Designing a minibinder for an archaeal TrmB domain

The starting design is a helical minibinder of 76 residues, modelled against an archaeal protein containing a TrmB N-terminal domain, a fold associated with transcription regulators. Every structure and outcome here is computed, and none comes from a binding experiment.

Target: MVSMEQVENDMARELMVSMDVIKVYMLLIRKGMLNAREIADELKIDISKVNDALSNLLRDGACIEINGRYEALNPRFAVTNMYRMLCLRMNREVKRNERIDGIASILEKVYDDARR

Starting binder: MSLEERLFELYREIRDKSEEELEEIVEEYSPEEVVDTLDDLLEEHGVKNGKLFAPYFADQGSSAGKKLLKEYEKRQ

Predicted structure:
């Protein structure tokens, strides 16, 4: 049985992003729309690190900004976007990655449950 | 519902029937109109690389996704 902590560690490794990026994304999945201060308060990290993480998520098409608040996109789309951006940065052909697909599927369930 | 509203709703909530919805949009509007509207919309919402939308659908075999991807290629 796979823990959520293991999924998050696998995600950071496969996407080659900091745990701050993963923590911000996962918080937005669970809580919905938050501004940067709310994120920093919840995660107990500096707002500068939150802004950096949000910039990475926006760049990779994993979240959007609406009126100063940030919303995570569905992991089936967001995680795929992040992986495609990684492949492009590394000059790799974008191909199906079973681990990425598995992570996206697990996180989509978390995302769907939070929206109910 | 305006094209902008339909695209925003679709982008914010990718789900099982999203491919069918995108096909309807591209059939009703041209690929050029869809790309223009989507790029403006996503830039307004902080997304620096709105081009990721088309390849996501094209990789799943979407005809609409492929048409949008082709439109992006024409603009290079």
């Amino acid at each position: 049985m796979v823990s959520m902590e293991q999924v998050e560690n696998d995600m950071a490794r496969e996407l080659m992003v900091s745990m701050d990026v993963i923590k911000v994304y996962m918080l937005l999945i669970r809580k919905g729309m938050l501004n940067a201060r709310e994120i920093a308060d919840e995660l107990k990290i500096d707002i500068s690190k939150v802004n950096d993480a949000l910039s990475n998520l926006l760049r990779d098409g994993a979240c959007i900004e609406i009126n100063g608040r940030y919303e995570a996109l569905n992991p089936r789309f967001a995680v795929t976007n992040m992986y495609r951006m990684l492949c492009l940065r590394m000059n790799r052909e974008v191909k199906r990655n079973e681990r990425i697909d598995g992570i996206a599927s697990i996180l989509e369930k978390v995302y769907d449950d939070a929206r109910r | 519902m305006s094209l902008e509203e339909r695209l925003f709703e679709l982008y914010r909530e990718i789900r099982d029937k999203s491919e069918e919805e995108l096909e309807e949009i591209v059939e009703e509007y041209s690929p050029e109109e869809v790309v223009d509207t989507l790029d403006d919309l996503l830039e307004e919402h902080g997304v620096k690389n709105g081009k990721l939308f088309a390849p996501y659908f094209a990789d799943q075999g979407s005809s609409a996704g492929k048409k949008l991807l082709k439109e992006y290629e024409k603009r290079q």

The binder's first helix lays Phe8, Tyr11 and Arg12 across a target surface formed by Ile64, Ile66, Leu73 and Phe77, and Arg12 forms a salt bridge with target Glu71. The following loop reaches target Asn74 and Arg76. Binder His45 hydrogen-bonds to the target strand at Glu65, while the fourth helix rests against the target helix spanning Arg76 to Met85. Mutations always refer to the binder, and each trial modifies the current lead, the best design so far.

1. Arg15Gly removes a loop side chain that only grazes target Arg76. Predicted binding goes up relative to the starting design, and the variant becomes the current lead. Gly15 also has little contact with Arg76. The benefit may come from a more adaptable loop and from removing a positive charge near the target arginine.

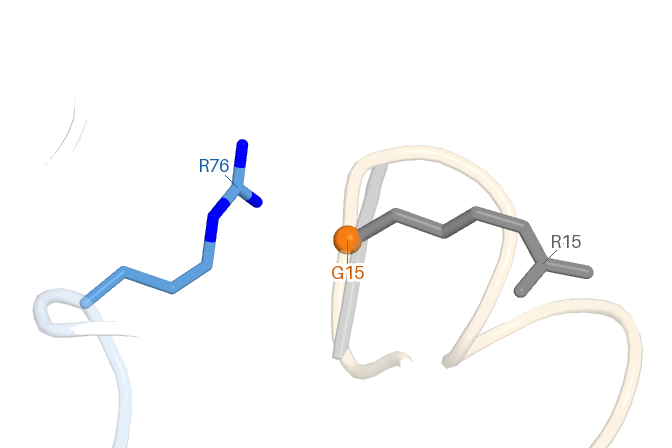
Arg15Gly near Arg76, with the old side chain in gray, the new residue in orange and the target in blue. Dashes in these pictures mark polar contacts in a single prediction; the text goes by what most predictions agree on, which may be fewer bonds.

2. Phe53Tyr adds a hydroxyl to a fourth-helix ring that rests against target Phe77. The modelled interaction loses strength against the current lead, so Phe53 stays. Tyrosine still meets Phe77, and the contacts do not explain the loss, though a polar group may be costly in this nonpolar setting.

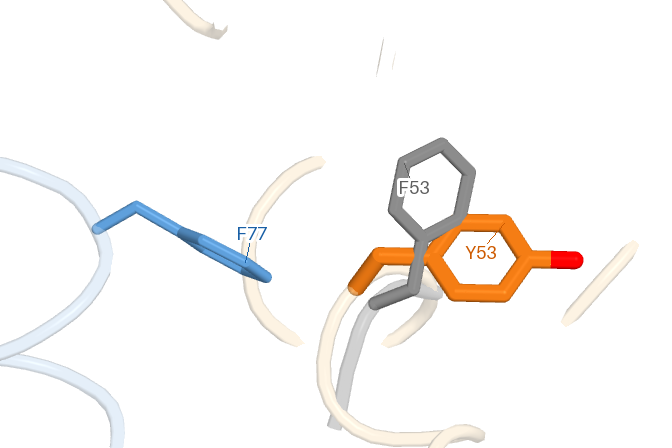
Phe53Tyr beside target Phe77.

3. Gly46Arg and Tyr56Val come together. Loop residue Gly46 brushes target Leu58, while Tyr56, in the fourth helix, lies against target Arg76, Phe77 and Thr80. The pair is predicted to destabilize the complex severely and is dropped. No reliable binding pose emerges. Losing the broad aromatic ring or crowding the loop could each be responsible.

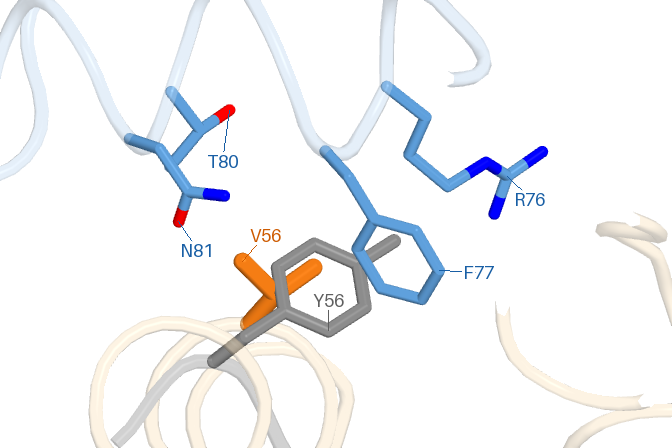
Tyr56Val with target Arg76, Phe77, Thr80 and Asn81.

4. Glu9Arg in the first helix and Lys17Gly in the loop replace residues with no lasting target contact. The binder's computed hold is tighter, and both mutations enter the current lead. Neither new residue engages the target steadily. The effect may be indirect, through charge distribution or loop shape, and cannot be assigned to either mutation.

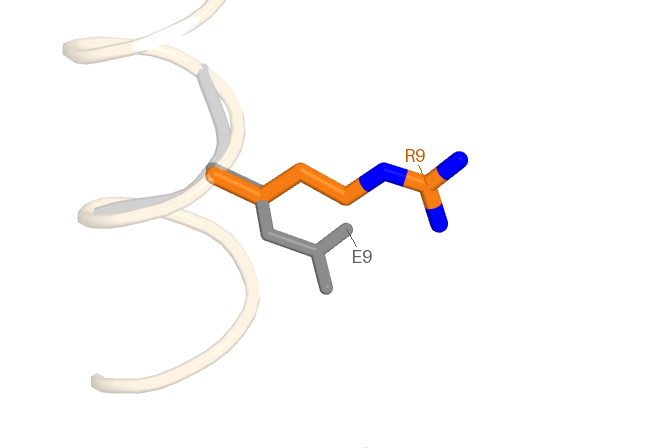
Glu9Arg, with no target residue close enough to draw.

5. Pro55Ala changes a fourth-helix residue that leans on target Arg84. Predicted binding rises over the current lead, and the mutation is kept. Alanine retains the contact, although a hydrogen bond from binder Asn49 to the backbone of target Arg59 disappears. Proline lacks the amide hydrogen used in helical hydrogen bonding, so replacing it may steady the helix.

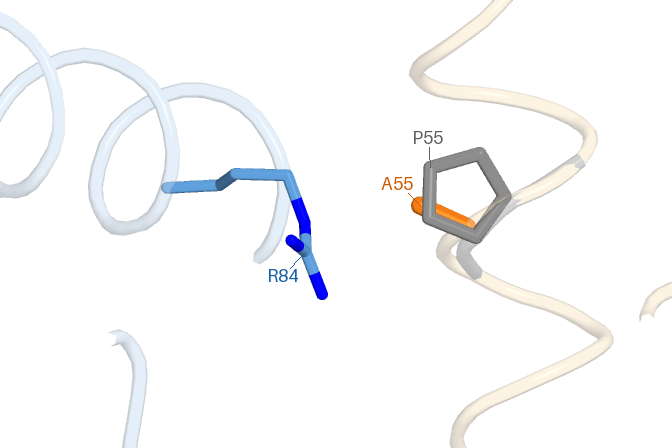
Pro55Ala beside target Arg84.

6. His45Asn is paired with Leu52Ala. His45, in the third helix, makes two hydrogen bonds to the backbone of target Glu65, and Leu52, in the fourth, nestles against target Asn81, Arg84 and Met85. The modelled interaction is much weaker than the current lead's, and neither mutation is kept. Asn45 hardly meets Glu65, Ala52 only skims target Phe77, Asn81 and Arg84, and binder Ile14 loses target Arg76. Two anchors weaken at once, so their shares of the loss are unknown.

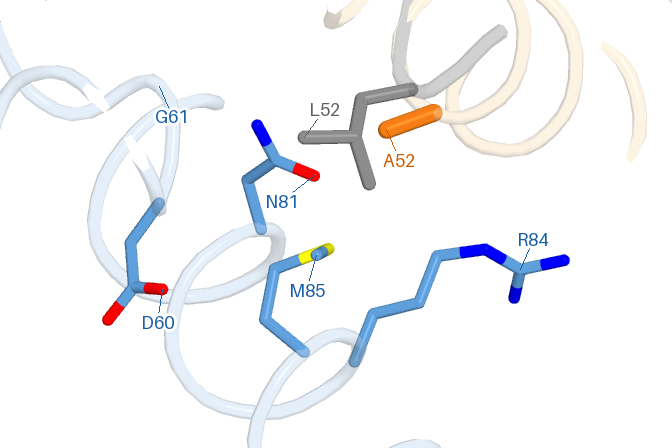
Leu52Ala with target Asp60, Gly61, Asn81, Arg84 and Met85.

7. Ile14Arg replaces a loop residue that sits against target Arg76 and Phe77 and hydrogen-bonds through its backbone to target Asn74. The change is predicted to destabilize the complex greatly, so Ile14 stays. Arg14 makes only glancing contacts, the hydrogen bond is gone, and binder Asp16 loses its salt bridge to Arg76. A positive charge probably suits neither the aromatic ring nor the neighboring arginine.

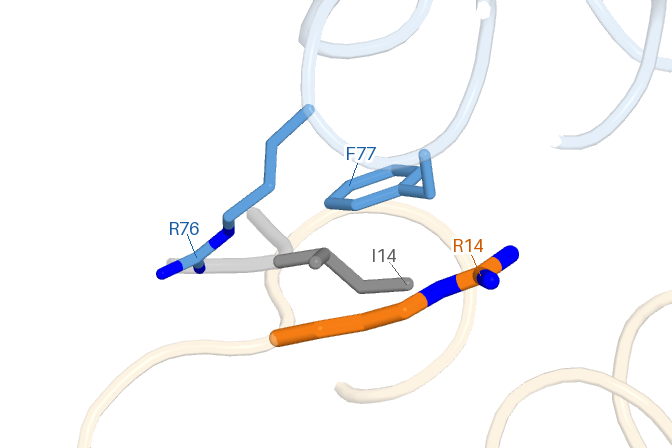
Ile14Arg beside target Arg76 and Phe77.

8. Ala55Leu enlarges the side chain touching target Arg84. The computed hold is about as tight as before, and the current lead keeps alanine. Leucine touches the same arginine and gains no other partner. That fits the idea that the earlier gain came from removing proline, with side-chain size mattering little.

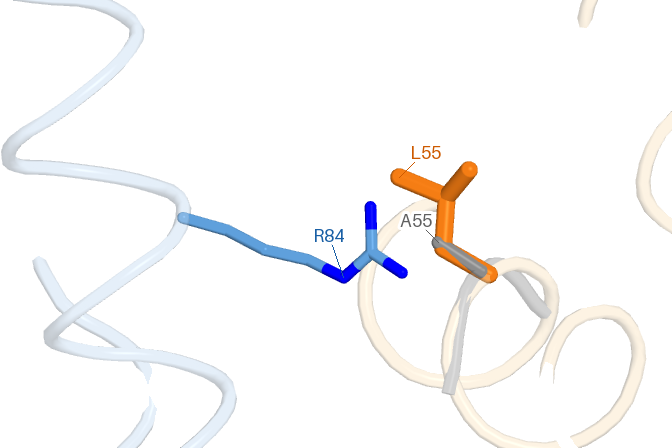
Ala55Leu beside target Arg84.

9. Leu52Lys puts a charge where leucine meets target Asn81, Arg84 and Met85. Predicted binding falls far below the current lead, and the mutation is discarded. The variant has no dependable modelled pose. Lysine would bring a positive charge close to Arg84 and disrupt nonpolar contact with Met85, a likely reason for the loss.

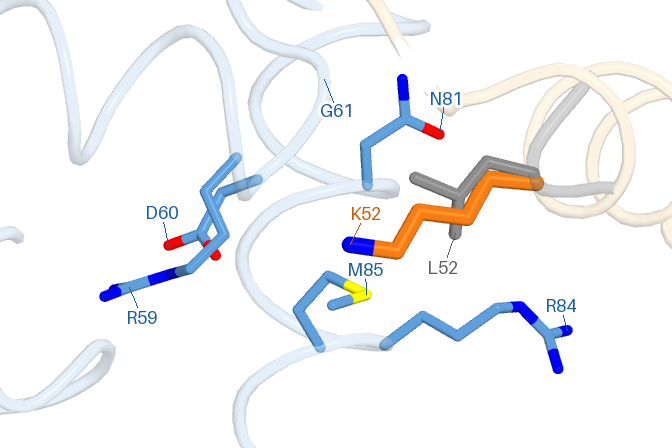
Leu52Lys laid onto the earlier design's pose, with target Arg59, Asp60, Gly61, Asn81, Arg84 and Met85.

10. Leu52Asn places a shorter, neutral but polar side chain at that same contact with target Asn81, Arg84 and Met85. The modelled interaction loses strength, and the current lead retains leucine. Asn52 only brushes those residues and Phe77. Binder Val47 and Asn49 gain contacts with target Leu58 and Gly61, respectively, but these apparently cannot replace leucine's close nonpolar fit.

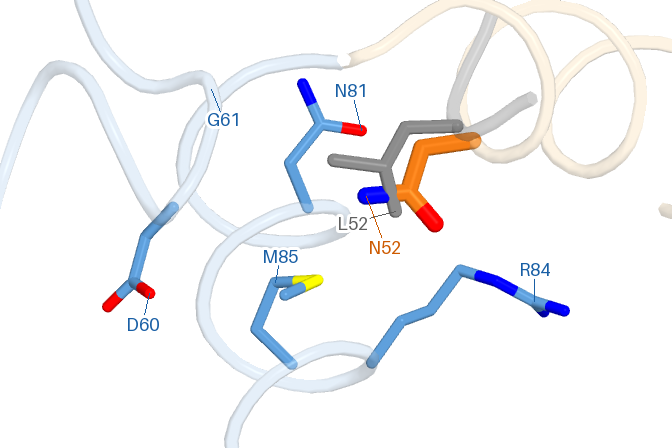
Leu52Asn with target Asp60, Gly61, Asn81, Arg84 and Met85.

11. Gly15Phe puts a large ring at the loop position that grazes target Arg76. It is predicted to destabilize the complex, so glycine stays. Phe15 adds no real contact, while binder Arg12 loses target Ile66, and both Ile14 and Asp16 lose their interactions with Arg76. With glycine preferred over both arginine and phenylalanine, this loop seems to need flexibility or little bulk here.

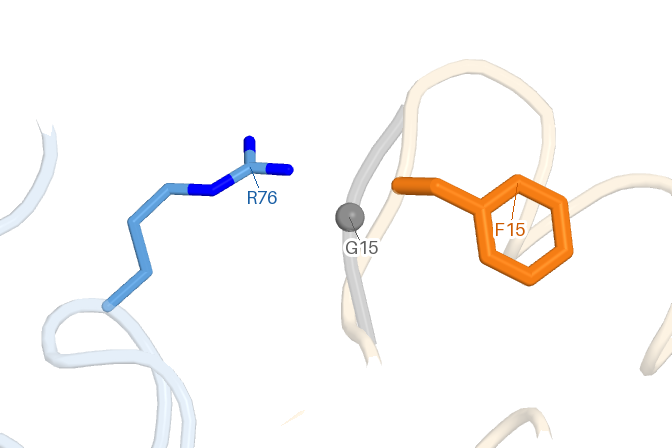
Gly15Phe near target Arg76.

12. Asp16His and Leu52Met alter the loop's salt bridge to target Arg76 and the contact with target Asn81, Arg84 and Met85. The computed hold is much looser, and both are set aside. Met52 keeps leucine's partners, but His16 exchanges the salt bridge for contact with target Tyr111. Binder Ile14, Ala55 and Tyr56 lose target Arg76, Arg84 and Thr80, respectively. The spread of losses suggests a shifted fit, to which either mutation could contribute.

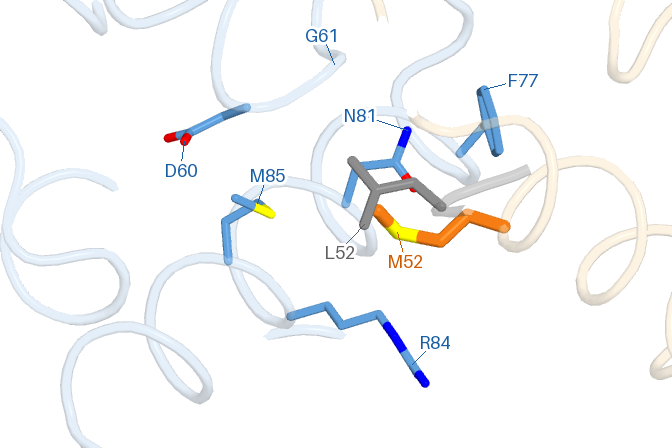
Leu52Met with target Asp60, Gly61, Phe77, Asn81, Arg84 and Met85.

13. Ile14Leu and Leu52Val are two conservative swaps, the first at the contact with target Asn74, Arg76 and Phe77, the second at target Asn81, Arg84 and Met85. Predicted binding drops steeply, and the current lead stands. Leu14 preserves isoleucine's interactions and binder Asn49 regains its hydrogen bond to target Arg59, but Val52 reaches only Asn81. Valine's shorter reach is the more visible suspect, although neither mutation is tested alone.

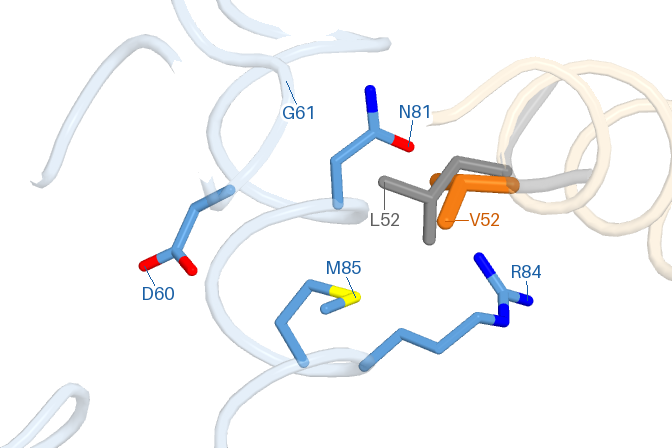
Leu52Val with target Asp60, Gly61, Asn81, Arg84 and Met85.

14. Gly17Glu adds an acidic side chain at a loop position with no persistent target contact. The modelled interaction roughly keeps its strength, and the current lead retains glycine. Glu17 finds no steady partner either, which suggests that this position has some freedom.

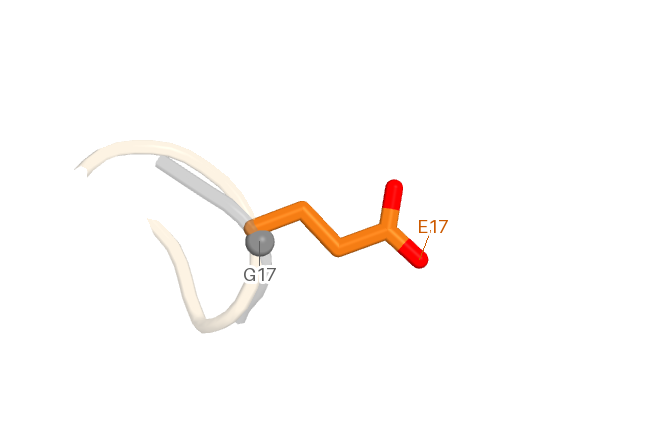
Gly17Glu, with no target residue near enough to show.

15. Phe8Tyr accompanies Leu52Lys. Phe8 covers target Ile64 and Ile66, and Leu52 meets target Asn81, Arg84 and Met85. The pair is predicted to destabilize the complex heavily and is not carried forward. No convincing pose is found. Lys52 alone had this effect in trial 9, so the result says little about tyrosine at position 8.

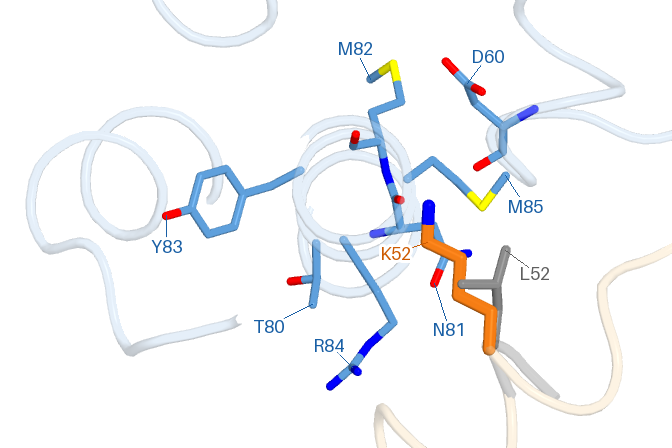
Leu52Lys laid onto the earlier design's pose, with target Asp60, Thr80, Asn81, Met82, Tyr83, Arg84 and Met85.

16. Leu52Phe and Asp59Thr both change the fourth helix, where Leu52 touches target Asn81, Arg84 and Met85, and Asp59 forms a salt bridge with Arg84. The computed hold is far looser than the current lead's, and both are dropped. Phe52 keeps all three partners, but Thr59 scarcely reaches Arg84, and binder Ala55 loses it too. The missing charge pair is a plausible cause, as is displacement by the larger ring.

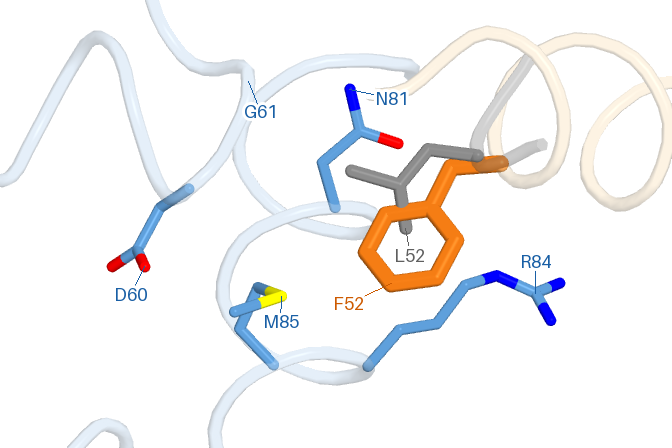
Leu52Phe with target Asp60, Gly61, Asn81, Arg84 and Met85.

17. Ile14Phe and Asp16His change the loop, where Ile14 engages target Asn74, Arg76 and Phe77, and Asp16 pairs with Arg76. Predicted binding goes down, leaving the current lead in place. Phe14 lies against Asn74 and Phe77 without the backbone hydrogen bond, and His16 has no steady partner. Both positions let go of Arg76, which probably contributes, though their effects cannot be separated.

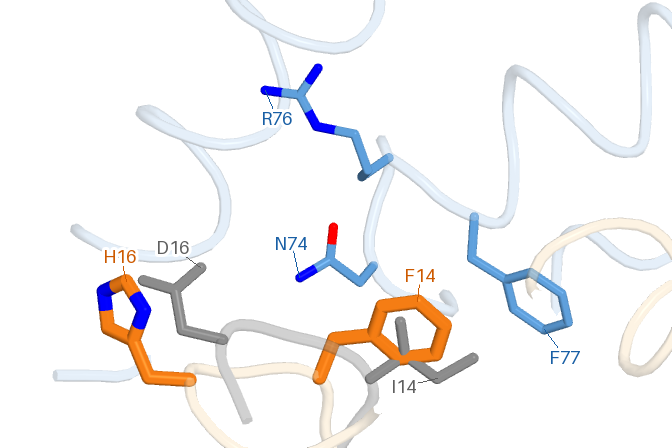
Ile14Phe and Asp16His with target Asn74, Arg76 and Phe77.

The best design overall is the lead from trial 5, carrying Glu9Arg, Arg15Gly, Lys17Gly and Pro55Ala. It is predicted to bind far better than the starting design, and its interface is modelled with confidence.

Final binder: MSLEERLFRLYREIGDGSEEELEEIVEEYSPEEVVDTLDDLLEEHGVKNGKLFAAYFADQGSSAGKKLLKEYEKRQ

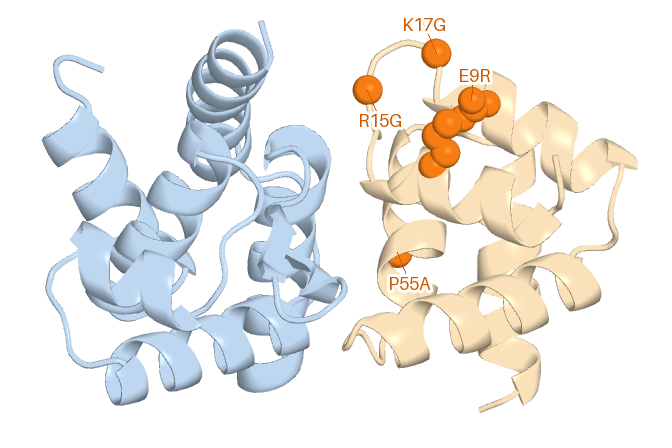
The final complex, with the target in pale blue, the binder in pale orange and the side chains that differ from the start as orange spheres.

For this target, the predictions favor a nonpolar center bordered by salt bridges. Single mutations support leucine at binder position 52, against target Asn81, Arg84 and Met85, isoleucine at 14, against target Arg76 and Phe77, and phenylalanine at 53, also against Phe77. Binder Phe8, Tyr11, Val47 and Tyr56 extend this hydrophobic surface, and His45 bonds to the target strand. Binder Arg12, Asp16 and Asp59 complement target Glu71, Arg76 and Arg84, respectively. The case for these supporting residues rests on modelled contacts and, for some, paired mutations.

The predicted gains come from beside the main anchors, favoring glycine at 15 and alanine or leucine at 55. They argue against positive charge at 14 or 52, a polar residue at 52, a hydroxyl on the ring at 53, bulk at 15 and proline at 55.